The starting design was an antibody Fv modelled against UPF0235 protein G3M56_013090 from Sulfuriroseicoccus oceanibius.

Target sequence: MQVAVRVVPNSRKSQIVGWEPAADDIRGHERMLRIRLNSPPVDGKANRELIRFLSHVWGVRTKDLRLVAGDKGRTKVVEINTDSELPADLVAA

Starting Fv: VH: QVQLQQSGSELVRPGASVKLSCKASGYTFTHARLHWVKQRPGQGLEWIGTIYPSSGDAYYDEKFKNKATLTVDTSSSTAFMQLSSLTSEDSAVYFCTRLGYSLELGFSEQYWGQGTLVTVSA VL: QAVVTQESALTTSPGETVTLTCRSSTGAVTDGHYANWVQEKPDHFFTGLIGDTDNRLPGVPARFSGSLIGHKAALTITGAQTEDESVYFCALQYDDLRVFGGGTKLTVL

Numbering is sequential along each chain, with HC and LC marking the antibody's heavy and light chains. All structures and binding effects here were computed rather than measured, so they may be mistaken.

HC Y101 and LC Y34 and D52 sat against the target helix carrying H56. In CDR-H2, HC Y52 covered the target's G59–R61 loop, and HC D57 formed a salt bridge with target R61. HC T30, H31, S54 and L103 met the target between S84 and D89, while LC D54 paired with target K13. Each design was compared with the baseline, meaning the best design up to that point.

## Design 1: HC Y59I + LC Y34H

Two tyrosines were replaced: HC Y59, which lay against target R61, and LC Y34, which touched target R52 and H56. The predicted effect on binding was strongly unfavorable. No reliable pose emerged. Losing broad ring surfaces beside arginines may have hurt, but the two substitutions could not be separated.

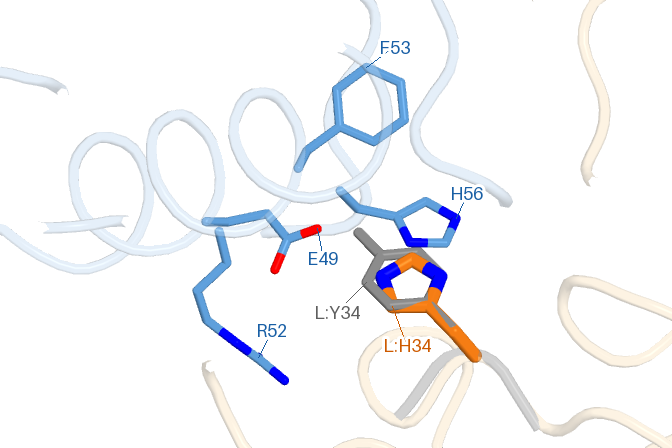
LC Y34H near target R52 and H56, with the old side chain gray, the new one orange and target residues blue. Each close-up shows one of several predicted models, with close polar atoms joined by dashes; the text counts only contacts that most of the models share.

## Design 2: HC Y101M

HC Y101, in CDR-H3, rested on target H56 and V57. Relative to the baseline, the methionine variant was predicted to bind far worse. Its placement was uncertain, but a flexible thioether probably made a poor substitute for a flat, rigid ring against the helix.

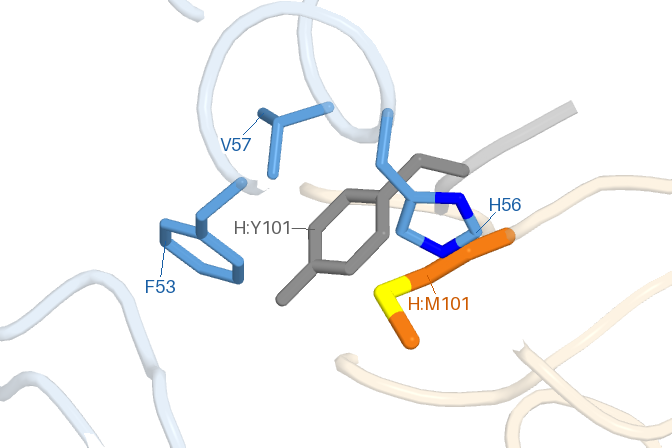
HC Y101M laid onto the baseline pose, with target F53, H56 and V57.

## Design 3: HC Y52R + HC Y101M

The same methionine was paired with arginine in place of HC Y52, which covered target G59, V60 and R61. The model made this a much poorer binder than the baseline, with no dependable pose. Arginine might have repelled target R61, although HC Y101M had already caused a large drop alone.

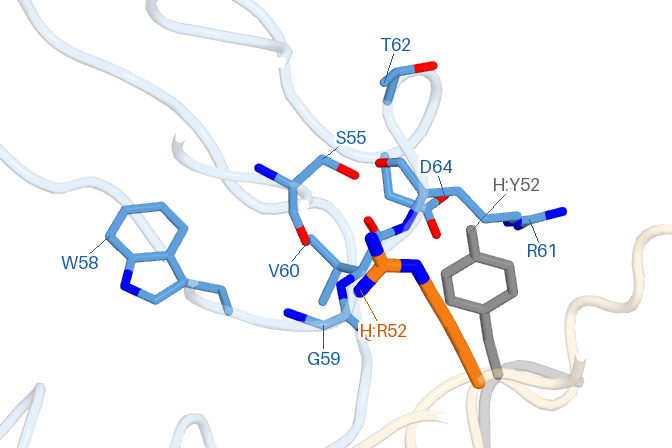
HC Y52R overlaid on the baseline pose, near target G59, V60 and R61.

## Design 4: HC E104A

HC E104, in CDR-H3, had no lasting contact with the target. The prediction placed the alanine variant about level with the baseline. Alanine made no steady contact either, so the carboxylate apparently mattered little in this setting. The substitution was not kept.

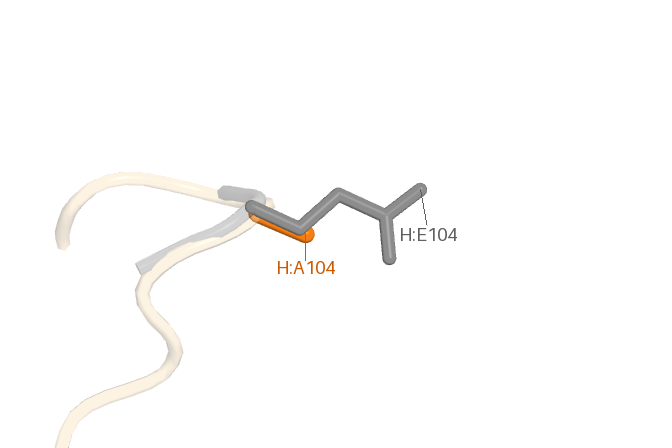
HC E104A, with no target residue close enough to draw.

## Design 5: HC E109K + LC L97I + LC R98Y

HC E109 in CDR-H3 and LC L97 and R98 in CDR-L3 all lacked steady target contacts. Replacing them together was computed to be unfavorable for binding. The variant could not be placed with confidence, and the contacts did not explain the loss.

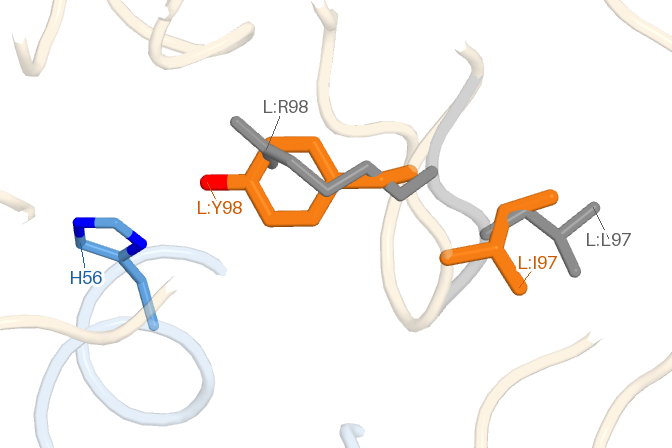
LC R98Y and LC L97I, with target H56.

## Design 6: HC S108D

HC S108, in CDR-H3, only grazed target H56. With aspartate there, the Fv was expected to bind worse than the baseline. HC D108 and LC Q93 both gained hydrogen bonds to target H56, but LC D52 lost its bond to that histidine and LC D31 lost its bond to target N38. The new bonds apparently displaced old ones, perhaps with an added cost for stripping water from a charge.

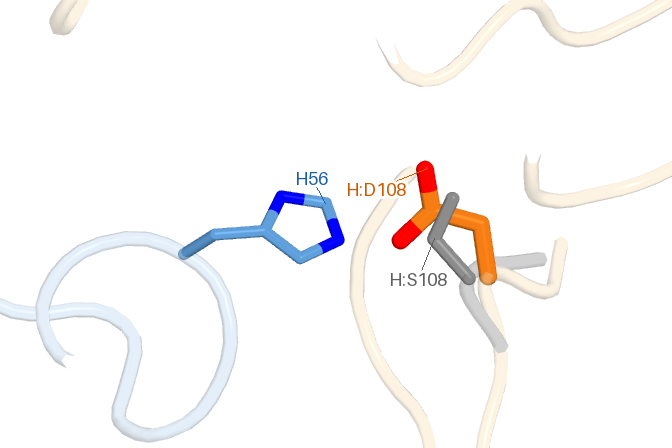
HC S108D beside target H56.

## Design 7: HC R33Y + HC L103F

HC R33, in CDR-H1, brushed target S55, H56 and G59, while HC L103, in CDR-H3, leaned on target D89. The pair gave a poorer predicted binder, so the starting design remained the baseline. HC Y33 contacted target G59, and HC F103 spread across target V57, P87 and D89. These contacts did not explain the decline, though either ring may have fitted awkwardly.

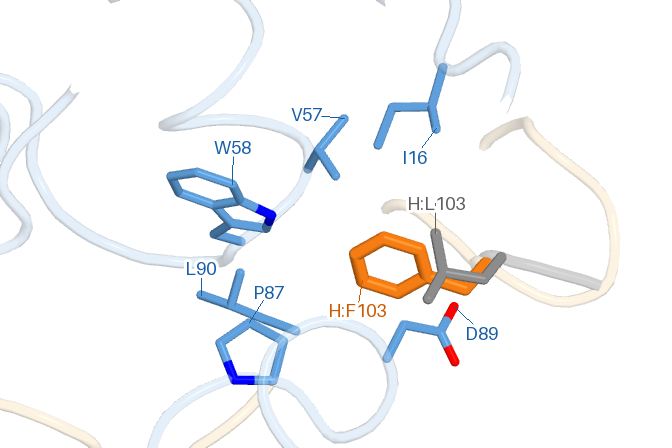
HC L103F among target residues including V57, P87 and D89.

## Design 8: HC S54H + HC E109F + LC D54T

HC S54 hydrogen-bonded through its backbone to target S84, HC E109 had no steady partner, and LC D54, in CDR-L2, formed a salt bridge with target K13. Modelling placed this combination above the baseline, and all three substitutions were carried forward.

HC H54 lay against target V60 and S84 and hydrogen-bonded to target D64 and the G59 backbone. Neither HC F109 nor LC T54 held a target contact. The pose shifted: HC Y101 left target H56 and reached the strand residue I16, bonding to its backbone, and HC S55 met target R61. HC Y59 came off target R61, and HC L103 off target D89. Histidine's compact, polar ring plausibly suited its mixed surroundings, but the gain could not be assigned to one substitution.

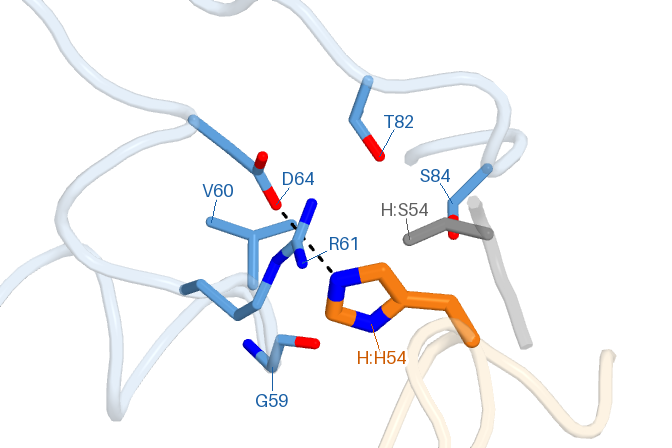
HC S54H with target G59, V60, D64 and S84.

## Design 9: HC E104A

On the new baseline, HC E104 still had no stable target contact. Here the alanine substitution was predicted to be strongly unfavorable, and no convincing pose was found. Direct contacts offered no explanation. The contrast with design 4 suggested an indirect effect, possibly on the shape of CDR-H3.

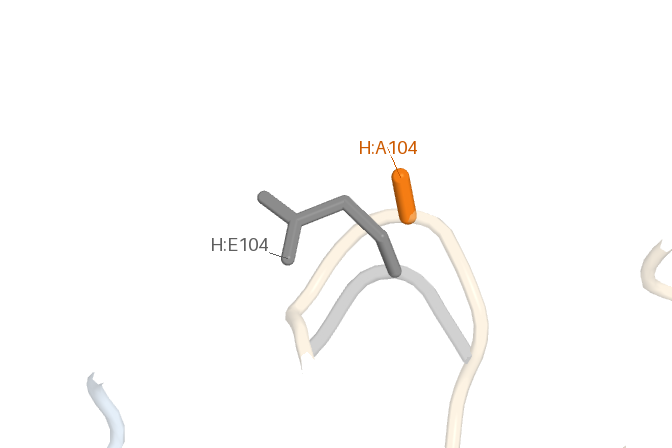
HC E104A laid onto the baseline pose, with no target residue near enough to show.

## Design 10: HC Y101F

HC Y101 now touched target I16, F53 and V57 and hydrogen-bonded to the I16 backbone. Relative to the baseline, phenylalanine was expected to bind far worse, and its pose was unresolved. Since only the hydroxyl had been removed, the likeliest cause was loss of the backbone bond, which may have held the ring in place on this hydrophobic patch.

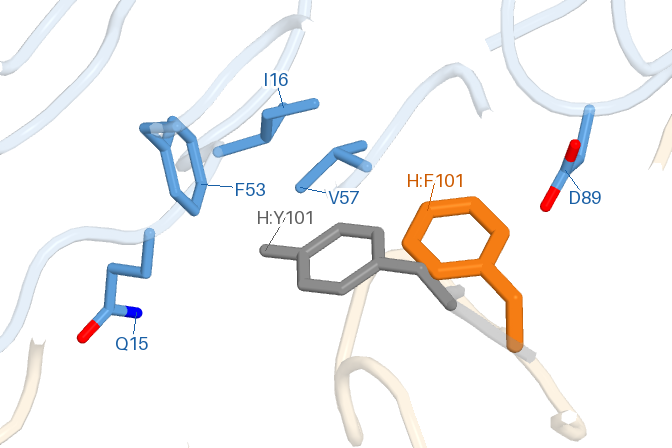
HC Y101F near target I16, F53 and V57.

## Design 11: HC R33H + HC S55N + HC Y101L

HC R33 skimmed target H56, HC S55 touched target R61, and HC Y101 bridged target I16, F53 and V57. The triple variant was modelled as a much poorer binder than the baseline and lacked a trustworthy pose. Leucine offered neither ring nor hydroxyl, which fitted the earlier losses at HC 101, though the other substitutions may have contributed.

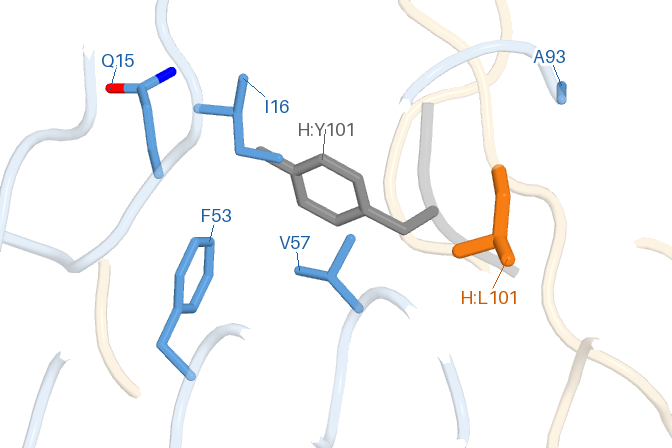
HC Y101L superimposed on the baseline pose, with target I16, F53 and V57.

## Design 12: HC H54Y + HC F107I

HC H54 bonded to target D64 and the G59 backbone, while HC F107, in CDR-H3, lay across target F53, H56 and V57. The calculation put this pair far below the baseline, without settling on a pose. Tyrosine may have been too long for histidine's bonding geometry, or branched isoleucine may have covered the helix poorly.

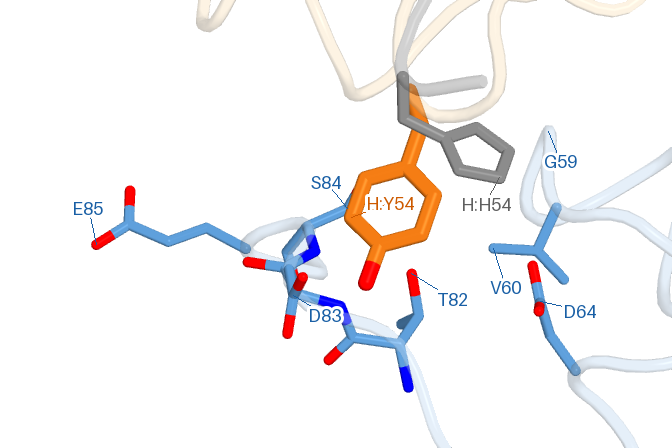
HC H54Y laid onto the baseline pose, near target G59, V60, D64 and S84.

## Design 13: HC L103D + LC D31Q + LC D96I

HC L103 contacted target I16 and V91. LC D31, in CDR-L1, paired with target R12 and touched K13, and LC D96, in CDR-L3, hydrogen-bonded to target H56. The computed effect was strongly unfavorable, with no secure placement. Each change was a plausible cause: a charge against hydrophobic side chains, a neutralized salt bridge and a lost hydrogen bond.

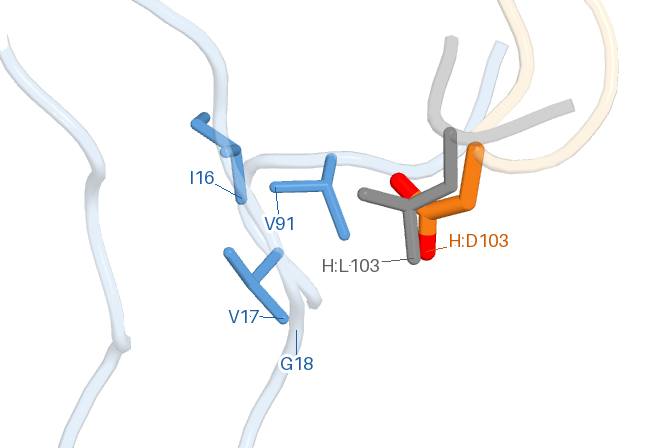
HC L103D overlaid on the baseline pose, with target I16, V17, G18 and V91.

## Design 14: LC D31R + LC D52N

LC D31 and LC D52 formed salt bridges with target R12 and K13, respectively. The variant was predicted to bind far worse than the baseline, and its position remained uncertain. Reversing one charge and neutralizing the other probably turned attraction to this basic loop into repulsion.

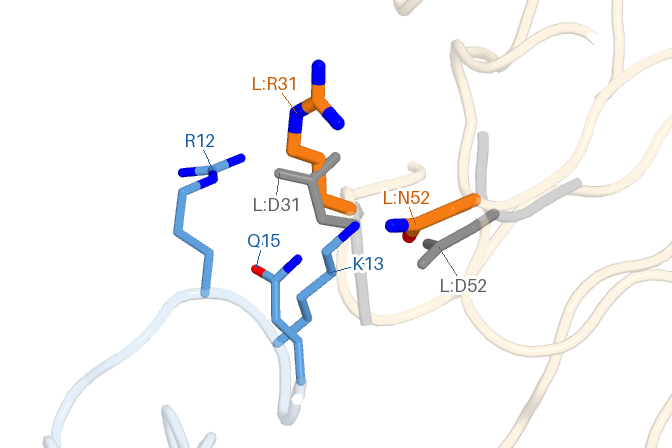
LC D31R and LC D52N laid onto the baseline pose, with target R12, K13 and Q15.

## Design 15: HC L103G + LC D31E

HC L103 rested on target I16 and V91, and LC D31 engaged target R12 and K13. Replacing both gave a much poorer predicted binder, with no reliable pose. Glycine removed a hydrophobic side chain and may have loosened CDR-H3. Glutamate kept the charge, but its extra length could also have mattered.

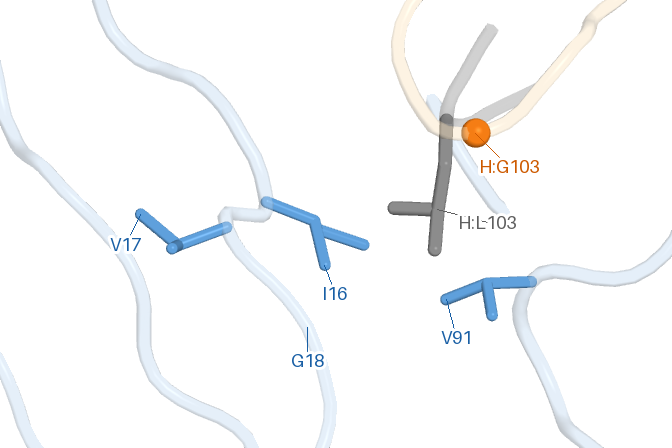
HC L103G superimposed on the baseline pose, near target I16 and V91.

## Design 16: HC A58T + LC R98M

Neither HC A58, in CDR-H2, nor LC R98 consistently touched the target. The prediction placed this pair above the design 8 baseline, and both substitutions were kept.

The new side chains made no steady target contacts either, but the pose moved. HC T28 gained a hydrogen bond to target E85, and HC Y52 and H54 reached target H56. HC Y52 left target G59 and V60, and HC H54 lost its bond to target D64. The benefit was presumably indirect, perhaps through loop positioning, and could have come from either substitution or both.

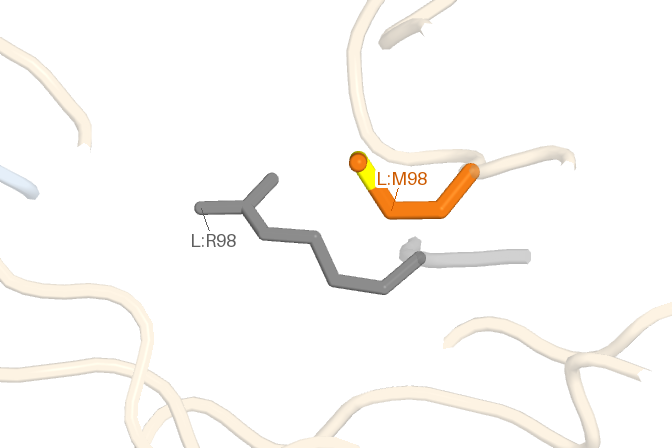
LC R98M, with no target residue within drawing distance.

## Design 17: HC E104A

HC E104 again had no persistent partner on the target. On this baseline, alanine was predicted to be favorable and was carried forward.

HC A104 made no steady contact, yet the pose shifted again. HC H31 met target S84, HC R33 settled on target H56, and HC Y52 returned to target G59. The bond from HC T28 to target E85 disappeared, as did the contacts of HC Y52 and H54 with target H56. One substitution had now been neutral, very harmful and helpful in the models, suggesting that its effect depended on the surrounding sequence and pose.

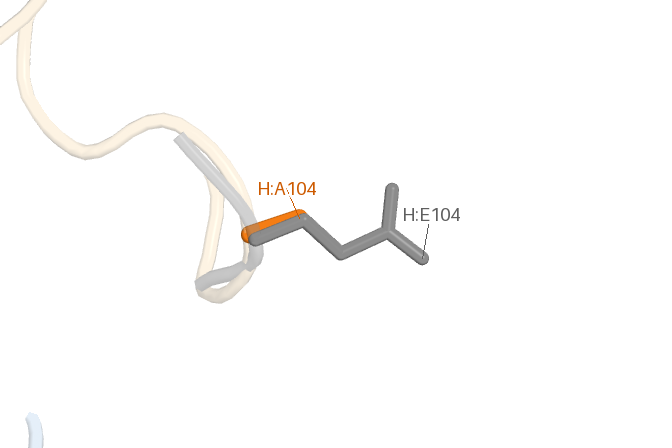
HC E104A, with no target residue close enough to appear.

## Design 18: HC F107L

HC F107 covered target F53, H56 and V57. Relative to the baseline, leucine was expected to bind far worse. HC L107 held no steady target contact, and the pose changed. HC Y52 moved from target G59 to H56, HC H54 engaged target G59 and the V60 backbone, and HC H31 and R33 came off target S84 and H56, respectively. Hydrophobicity alone seemed insufficient without the ring's reach and flat face, consistent with design 12.

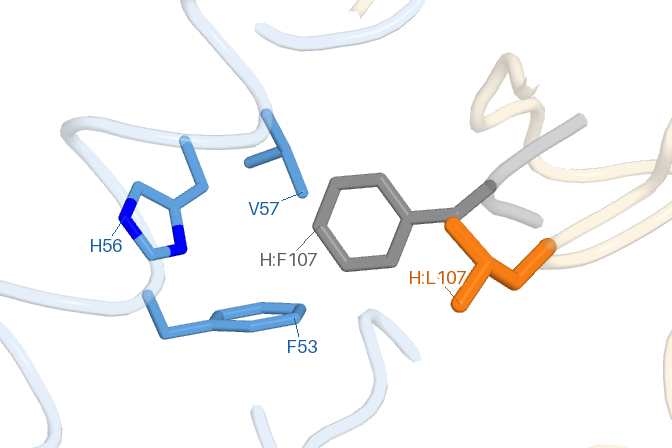
HC F107L with target F53, H56 and V57.

## The final design and what the target wants

Design 17 was the best overall, predicted to bind far better than the start, with a confidently modelled interface. It carried HC S54H + HC A58T + HC E104A + HC E109F + LC D54T + LC R98M.

Final Fv: VH: QVQLQQSGSELVRPGASVKLSCKASGYTFTHARLHWVKQRPGQGLEWIGTIYPHSGDTYYDEKFKNKATLTVDTSSSTAFMQLSSLTSEDSAVYFCTRLGYSLALGFSFQYWGQGTLVTVSA VL: QAVVTQESALTTSPGETVTLTCRSSTGAVTDGHYANWVQEKPDHFFTGLIGDTTNRLPGVPARFSGSLIGHKAALTITGAQTEDESVYFCALQYDDLMVFGGGTKLTVL

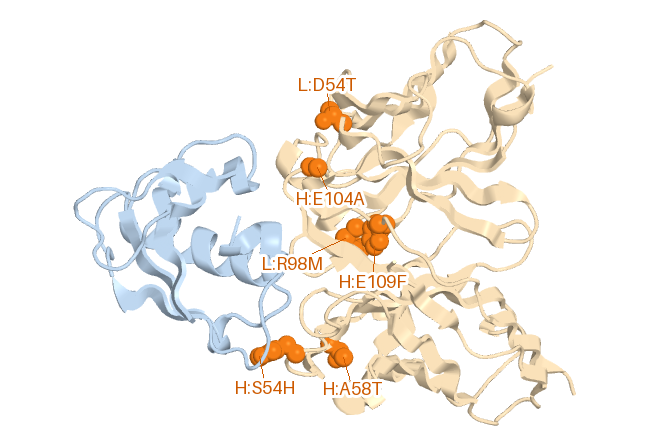
The final complex, with the target pale blue, the binder pale orange and side chains that differ from the start as orange spheres.

The predictions favored an aromatic, hydrophobic CDR-H3 against target I16, F53, V57 and L90. Single substitutions gave the clearest support to tyrosine at HC 101, bonded to the target I16 backbone, and phenylalanine at HC 107, lying on the helix. Leucine at HC 103 also fitted, though it was only changed in combinations.

Around that core, the favored model had aromatic HC Y52 and Y59 and acidic HC D57 at target R61. HC H54 bonded to target D64 and the N81 backbone, while HC T30 and H31 held the target's S84–P87 loop. The light chain supplied acids: LC D31 for target R12, LC D52 for target K13, LC D95 for target R52 and H56, and LC D96 for target H56. LC Y34 bonded to the target S14 backbone.

The predictions argued against removing the rings at HC 101 and 107, dropping the HC Y101 hydroxyl or, in the starting pose, placing aspartate at HC 108. Combinations that removed the acids facing target R12 and K13 in the shifted pose also fared poorly. Positions without direct contacts could move the result either way, so they are worth reassessing whenever the baseline changes.